The nanobody covered a surface of an Escherichia FaeA/PapI family transcriptional regulator formed by the N-terminal helix, the end of a later helix with its adjoining loop, and the C-terminal tail. All structures and all gains or losses in binding were computed, and none was checked by experiment.

Target sequence: MKKNHSLIVRFLIAKKNIGVDNVSTREIADSIELTIYQARQQLEYLCQYGVVERISTERGRPTMWRIPC

Starting nanobody: QVQLQESGGGLVQAGGSLRLSCAASGRTSSINNMGWFRQAPGKEREFVAAIHLSIGVTYDADSVKGRFAISRDNAKNTVYLQMNSLKPEDTAVYYCAASRSPWFTIPEGWFDYWGQGTQVTVSS

A model of the two together, with the target as the first chain:
């Protein structure tokens, strides 16, 4: 649980460093070998505590996540 | 309102290990994040590691990934930096920092409180 949280943060910071601010749940899940469901649960928890931000999307679009500025 | 006191610095040979401690006192319920920064002679202060005090999420700088680990003991209001496989380039003054920010953040501009620093010297 804590290891996956830190892996998500590291991945998102690495993406931000190359100019990619918003990353989909699927890409995060693939990067650390989680199911989309597992990744979503981890990201919601991180969002609750201010570690990541959910980017609101319209119906039918994938949820995106980023490191808060 | 919050005081930070580092300890555990010293002289160590390359390949060795040290554990730094940072004890927080005062209005510690107001801090959400703690971290470590370091400054080598002639260089800018750089980020080393940070931890979110409530949920334990960590982030380490690439230069220390796999060698250093930040951890916490919330009952003691203390964070630690375990430094393994030390190299001469790790020689620096290490500063503890704490942030009231509700966000988990790396930039030093978000840290409100700073310790006085502890010297770590790694010899060949």
């Amino acid at each position: 649980m804590k290891k996956n949280h830190s892996l998500i943060v590291r991945f998102l910071i690495a993406k931000k460093n190359i100019g990619v601010d918003n990353v989909s749940t699927r890409e995060i899940a693939d990067s650390i070998e989680l199911t989309i469901y597992q990744a979503r649960q981890q990201l919601e928890y991180l969002c609750q505590y201010g570690v990541v931000e959910r980017i609101s999307t319209e119906r039918g679009r994938p949820t995106m996540w980023r490191i808060p500025c | 309102q919050v005081q930070l006191q580092e300890s555990g610095g010293g002289l160590v040979q390359a390949g060795g290990s040290l554990r730094l401690s940072c004890a927080a006192s005062g209005r510690t319920s107001s801090i959400n994040n703690m971290g470590w920064f370091r400054q080598a002679p002639g260089k800018e202060r750089e980020f080393v590691a940070a931890i979110h005090l409530s949920i334990g999420v960590t982030y380490d700088a690439d230069s220390v990934k796999g060698r250093f680990a930040i951890s916490r003991d919330n009952a003691k209001n203390t964070v630690y930096l375990q430094m393994n496989s030390l190299k001469p380039e790790d020689t620096a003054v290490y500063y503890c920092a704490a942030s009231r920010s509700p966000w988990f953040t790396i930039p030093e501009g978000w840290f409100d409180y700073w310790g006085q620093g502890t010297q770590v010297t790694v010899s060949s």

Numbering runs sequentially along each chain and follows no antibody scheme. At the outset, the binder's CDR2 lay against both helices, framework residues met target Arg10, and CDR3 reached target Gly50, Val51 and Pro68. Each step tested one replacement against the working design, the best found up to then.

## Step 1: H52N

Binder His52, in CDR2, hydrogen-bonded to the backbone of target Tyr49 and rested against Tyr49 and Val51. With H52N, predicted affinity was far lower, and the starting design was retained. No reliable binding pose emerged. Asparagine can donate hydrogen bonds, but probably could not reproduce the ring's reach and packing.

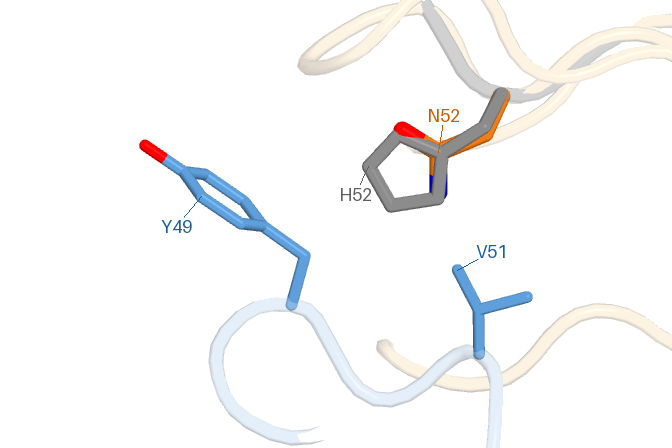
H52N overlaid on the earlier pose, with the old side chain gray, the new one orange, and target Tyr49 and Val51 blue. In every panel, a dashed line is a polar contact in that particular model; the text follows the consensus of the predictions, so the two can differ.

## Step 2: H52K

H52K put lysine in place of the same histidine beside target Tyr49 and Val51. It underperformed badly in silico and was dropped. The pose was again uncertain, and a flexible, charged chain may have been a poor substitute for a compact ring on this largely nonpolar patch.

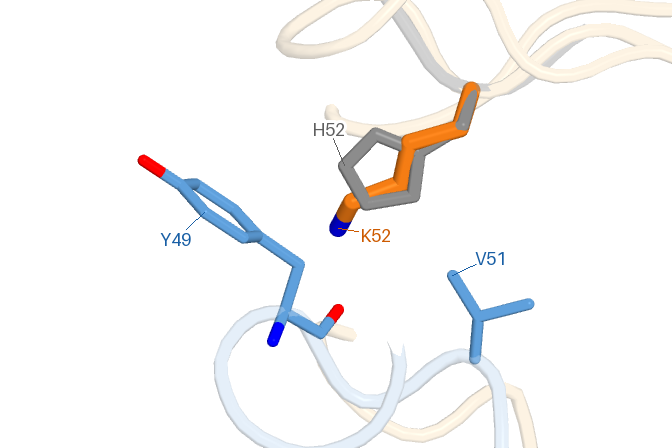
H52K overlaid on the earlier pose, beside target Tyr49 and Val51.

## Step 3: P107R

P107R replaced a CDR3 proline that had no consistent contact with the target. The predicted effect was strongly positive, and this variant became the working design. Arg107 lay against target Cys69, while binder Ile106 gained contact with target Ile13. The long side chain, perhaps helped by a less constrained backbone, apparently extended the interface.

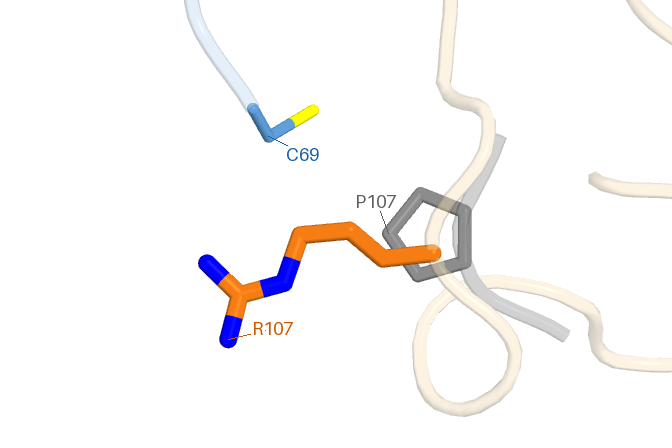
P107R with target Cys69.

## Step 4: W110R

Binder Trp110, also in CDR3, leaned on target Cys69 before the replacement W110R. The change was expected to help and was carried forward. Arg110 itself made no lasting contact, but Arg107 gained a hydrogen bond to the Cys69 backbone. Removing the bulky indole may have given Arg107 better access to the tail.

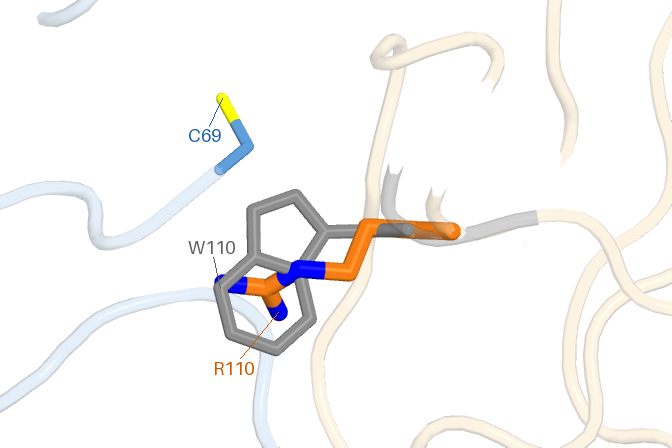
W110R with target Cys69.

## Step 5: Y59W

Y59W enlarged the CDR2 tyrosine that lay across target Val9, Arg10 and Ile13. Predicted affinity was much lower, so Tyr59 stayed. The variant could not be placed on the target with confidence. The wider ring may not have fitted against the N-terminal helix.

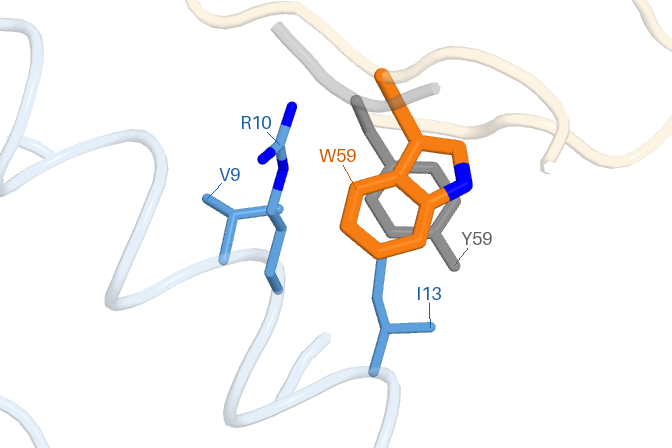
Y59W with target Val9, Arg10 and Ile13.

## Step 6: F104S

In CDR3, Phe104 formed a backbone-to-backbone hydrogen bond with target Gly50 and pressed against Val51. F104S was expected to hurt severely and was discarded. No dependable pose was found. Serine has the same backbone groups, so the likelier cause was the loss of the large hydrophobic side chain.

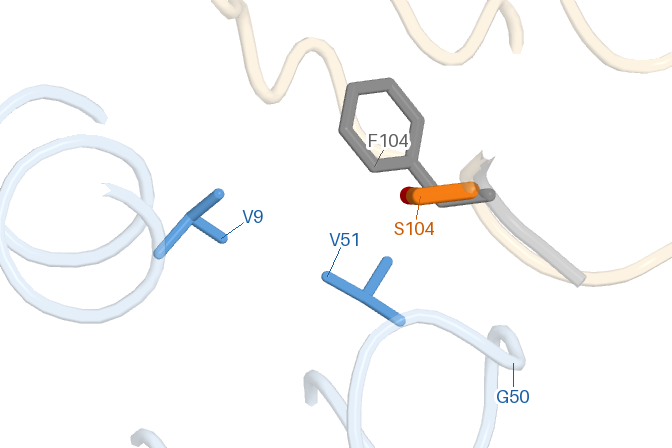
F104S overlaid on the earlier pose, near target Val9, Gly50 and Val51.

## Step 7: I55F

I55F introduced an aromatic ring where CDR2 Ile55 nestled against target Tyr45 and Tyr49. The predicted effect was strongly negative, and isoleucine was kept. The binding mode became uncertain. Although aromatic rings often pair well, phenylalanine was perhaps too long or too flat for this space.

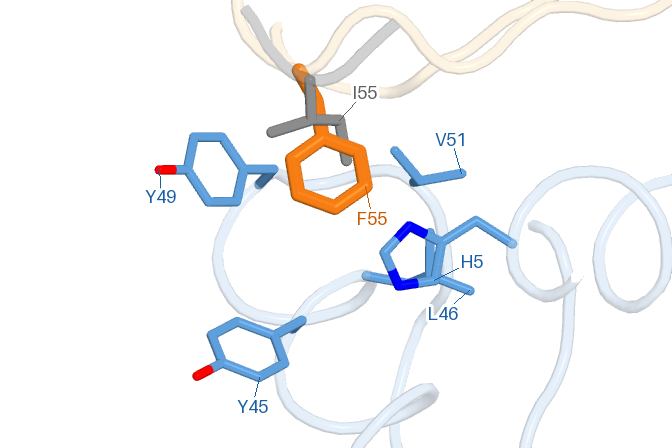
I55F with target His5, Tyr45, Leu46, Tyr49 and Val51.

## Step 8: F104L

F104L exchanged the binder ring beside target Gly50 and Val51 for a smaller, aliphatic group. This variant underperformed by a wide margin in silico and was set aside. As with serine, no convincing pose resulted, suggesting that the site needed phenylalanine's size or shape as well as hydrophobicity.

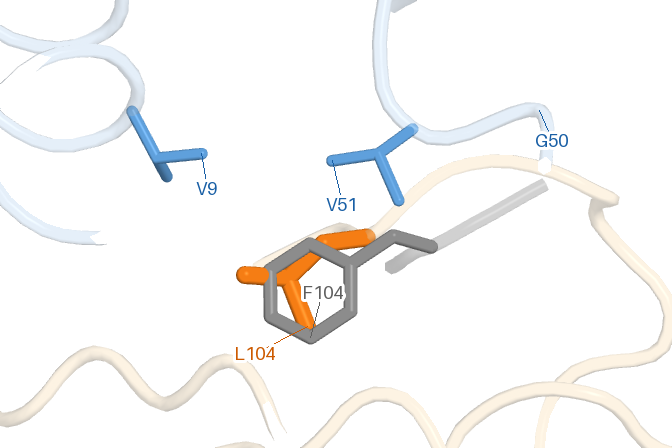
F104L with target Val9, Gly50 and Val51.

## Step 9: H52V

H52V placed a short, branched residue where binder His52 touched target Val51 and bonded to the Tyr49 backbone. Predicted affinity was lower, and the working design was unchanged. Val52 still met target Val51 but lost both the hydrogen bond and the packing with Tyr49, which probably accounted for the decline.

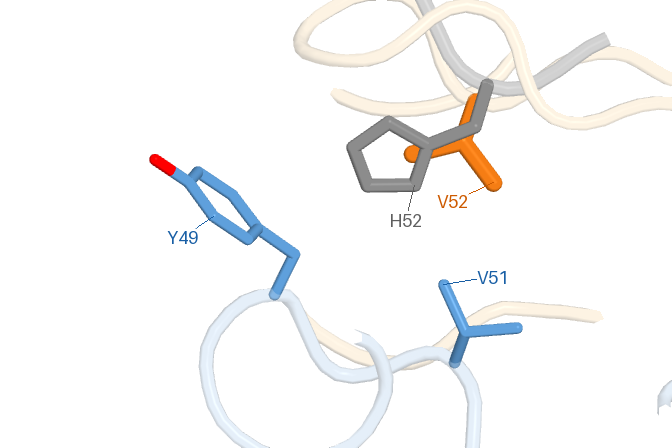
H52V with target Tyr49 and Val51.

## Step 10: H52N

H52N was tried again, now on the design carrying P107R + W110R, where His52 still engaged target Tyr49 and Val51. It was expected to hurt and was not adopted. Asn52 touched only Val51, which binder Val57 now also reached. Hydrogen bonds from binder Thr58 to target Ser6 and from binder Arg107 to target Cys69 disappeared. Losing the hold on Tyr49 may have shifted the whole binder.

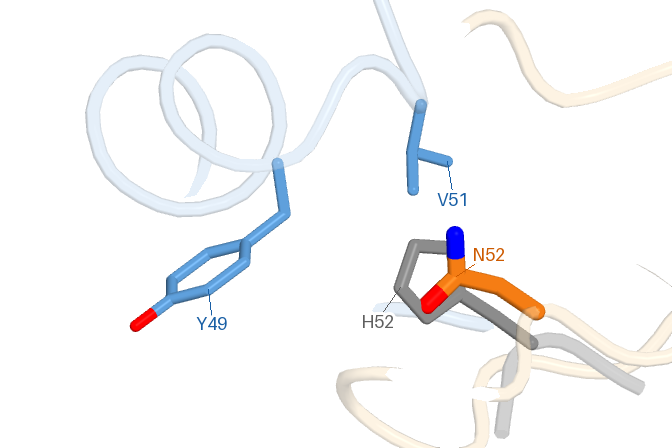
H52N with target Tyr49 and Val51.

## Step 11: W103R

CDR3 Trp103 covered target Gly50, Glu53 and Pro68 in the working design. The predicted effect of W103R was negative, so tryptophan remained. Arg103 formed a salt bridge with Glu53 and still touched Pro68, but no longer Gly50. Binder Arg107 moved away from target Lys16 and lost its hydrogen bond to Cys69. An exposed ion pair apparently did not make up for the broad indole surface.

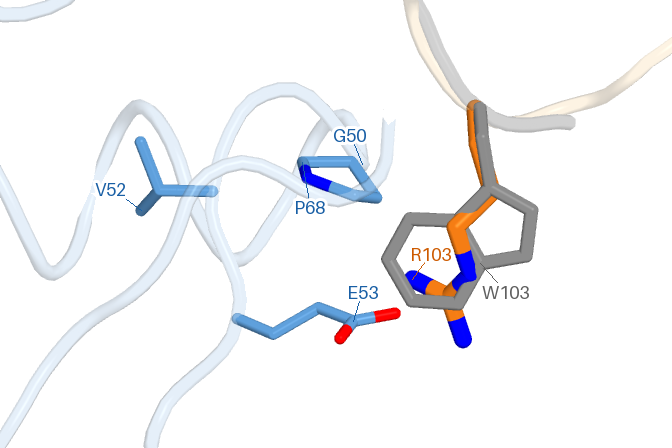
W103R with target Gly50, Val52, Glu53 and Pro68.

## Step 12: I106T

I106T made a smaller, polar residue of CDR3 Ile106, which only grazed target Ile13 and Cys69. Predicted affinity was far lower, and the replacement was rejected. Thr106 had no persistent target contact, and neighbouring Arg107 withdrew from target Cys69 and Lys16. Despite its light contacts, isoleucine may have held this stretch of the loop in place.

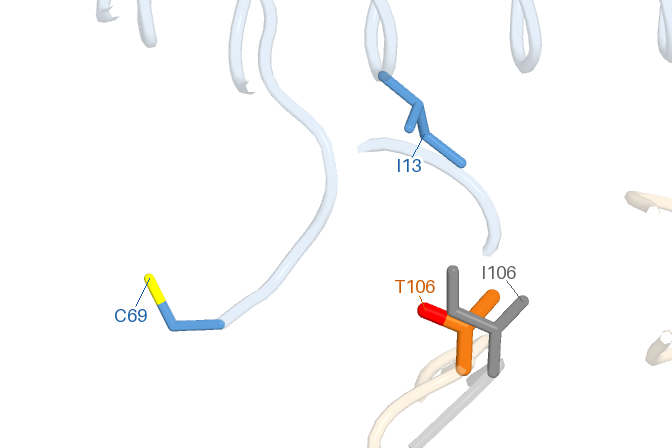
I106T with target Ile13 and Cys69.

## Step 13: R107D

Binder Arg107 lay on target Cys69 and bonded to its backbone, but also sat near the like-charged Lys16. The charge reversal R107D underperformed in silico and was not kept. Asp107 made no stable contact, even with Lys16, while binder Arg110 took up a hydrogen bond to the Cys69 backbone. Reaching the tail seemed to matter more than relieving repulsion, perhaps partly because Cys69 ends the chain with a carboxylate.

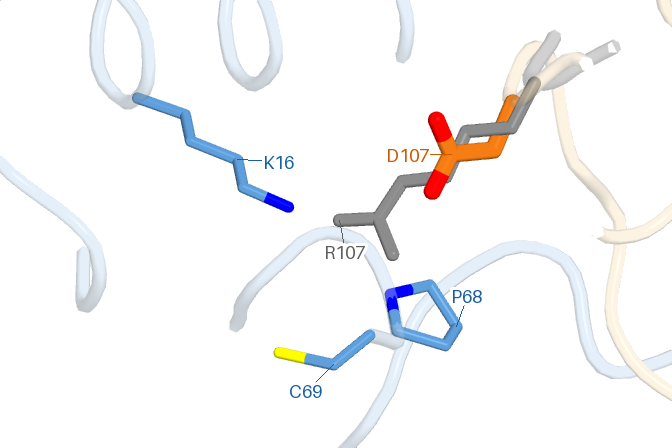
R107D with target Lys16, Pro68 and Cys69.

## Step 14: T58I

T58I altered a CDR2 residue whose backbone hydrogen-bonded to target Ser6. The predicted effect was essentially neutral, and the working design kept threonine. Ile58 preserved the bond, as might be expected of a main-chain interaction.

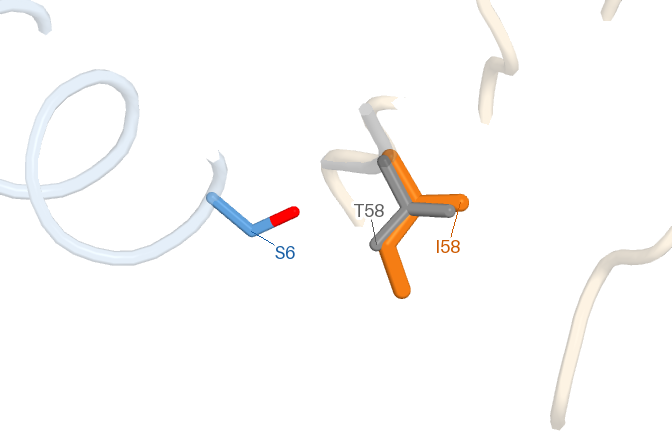
T58I with target Ser6.

## Step 15: P102K

CDR3 Pro102 only brushed target Tyr49 and Gly50. The variant with P102K outperformed the working design in silico and took its place. Lys102 touched the same residues just as lightly, so the contacts did not explain the gain. A change in loop flexibility was one possibility.

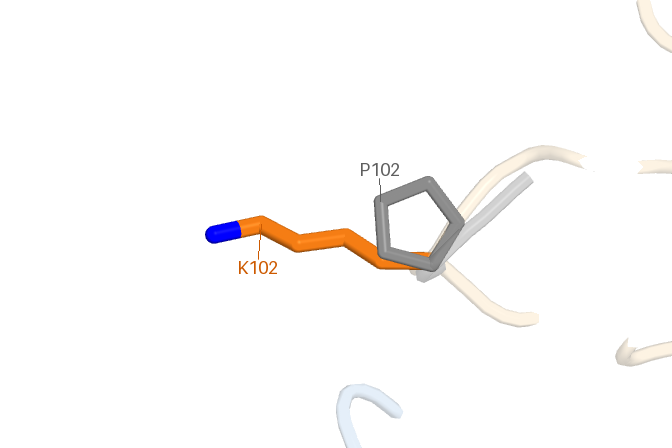
P102K, with no target residue close enough to be drawn.

## Step 16: I106L

I106L substituted an isomer for binder Ile106, which now sat against target Ile13. It was expected to hurt considerably and was abandoned. Leu106 scarcely reached Ile13, binder Val57 and Tyr59 lost contact with target Val9, and the bond from binder Thr58 to target Ser6 broke. Together with the threonine result, this suggested that both isoleucine's shape and its nonpolar bulk helped seat the binder.

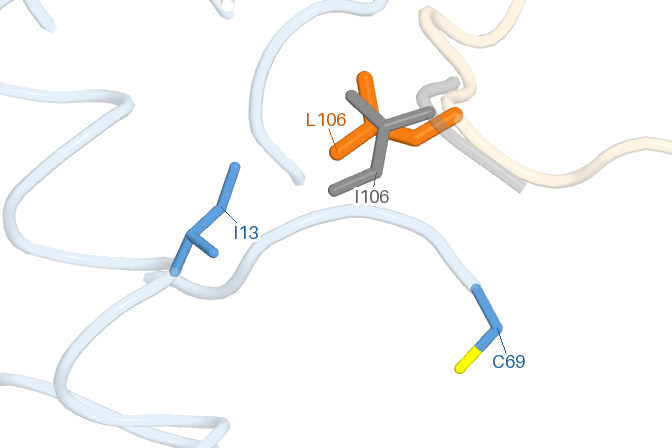
I106L with target Ile13 and Cys69.

## The resulting design

The best design carried P102K + P107R + W110R, all in CDR3. Its predicted affinity was far higher than at the start, and its interface was modelled with confidence.

Final sequence: QVQLQESGGGLVQAGGSLRLSCAASGRTSSINNMGWFRQAPGKEREFVAAIHLSIGVTYDADSVKGRFAISRDNAKNTVYLQMNSLKPEDTAVYYCAASRSKWFTIREGRFDYWGQGTQVTVSS

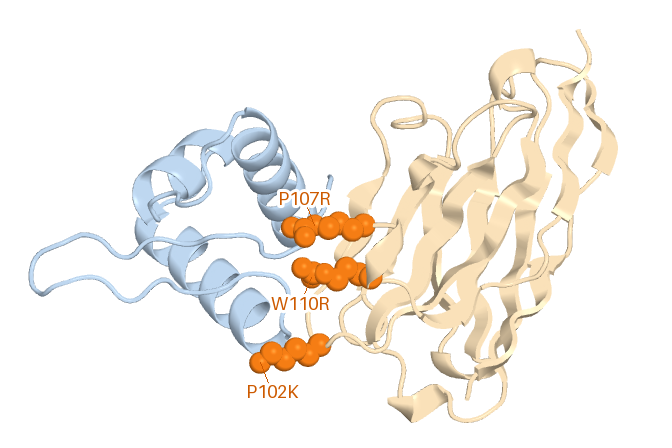
The final complex, with the target pale blue, the binder pale orange and the side chains that differ from the start as orange spheres.

The predictions favored a closely fitted core. On the binder, this meant histidine at 52 for target Tyr49, isoleucine at 55 for Tyr45 and Tyr49, tyrosine at 59 and isoleucine at 106 for the N-terminal helix, tryptophan at 103 over Pro68 and its surroundings, and phenylalanine at 104 against Val51. Binder Asp60 and Asp62 paired with target Arg10, although neither was varied.

The predicted gains came at the margin of CDR3, from an arginine at 107 that reached target Cys69, and from arginine at 110 and lysine at 102, which made little direct contact. Position 58, which bonded through its backbone, tolerated isoleucine. The predictions argued against resizing or reshaping core side chains, even conservatively, against trading Trp103 for a salt bridge, and against placing aspartate at 107 to complement target Lys16.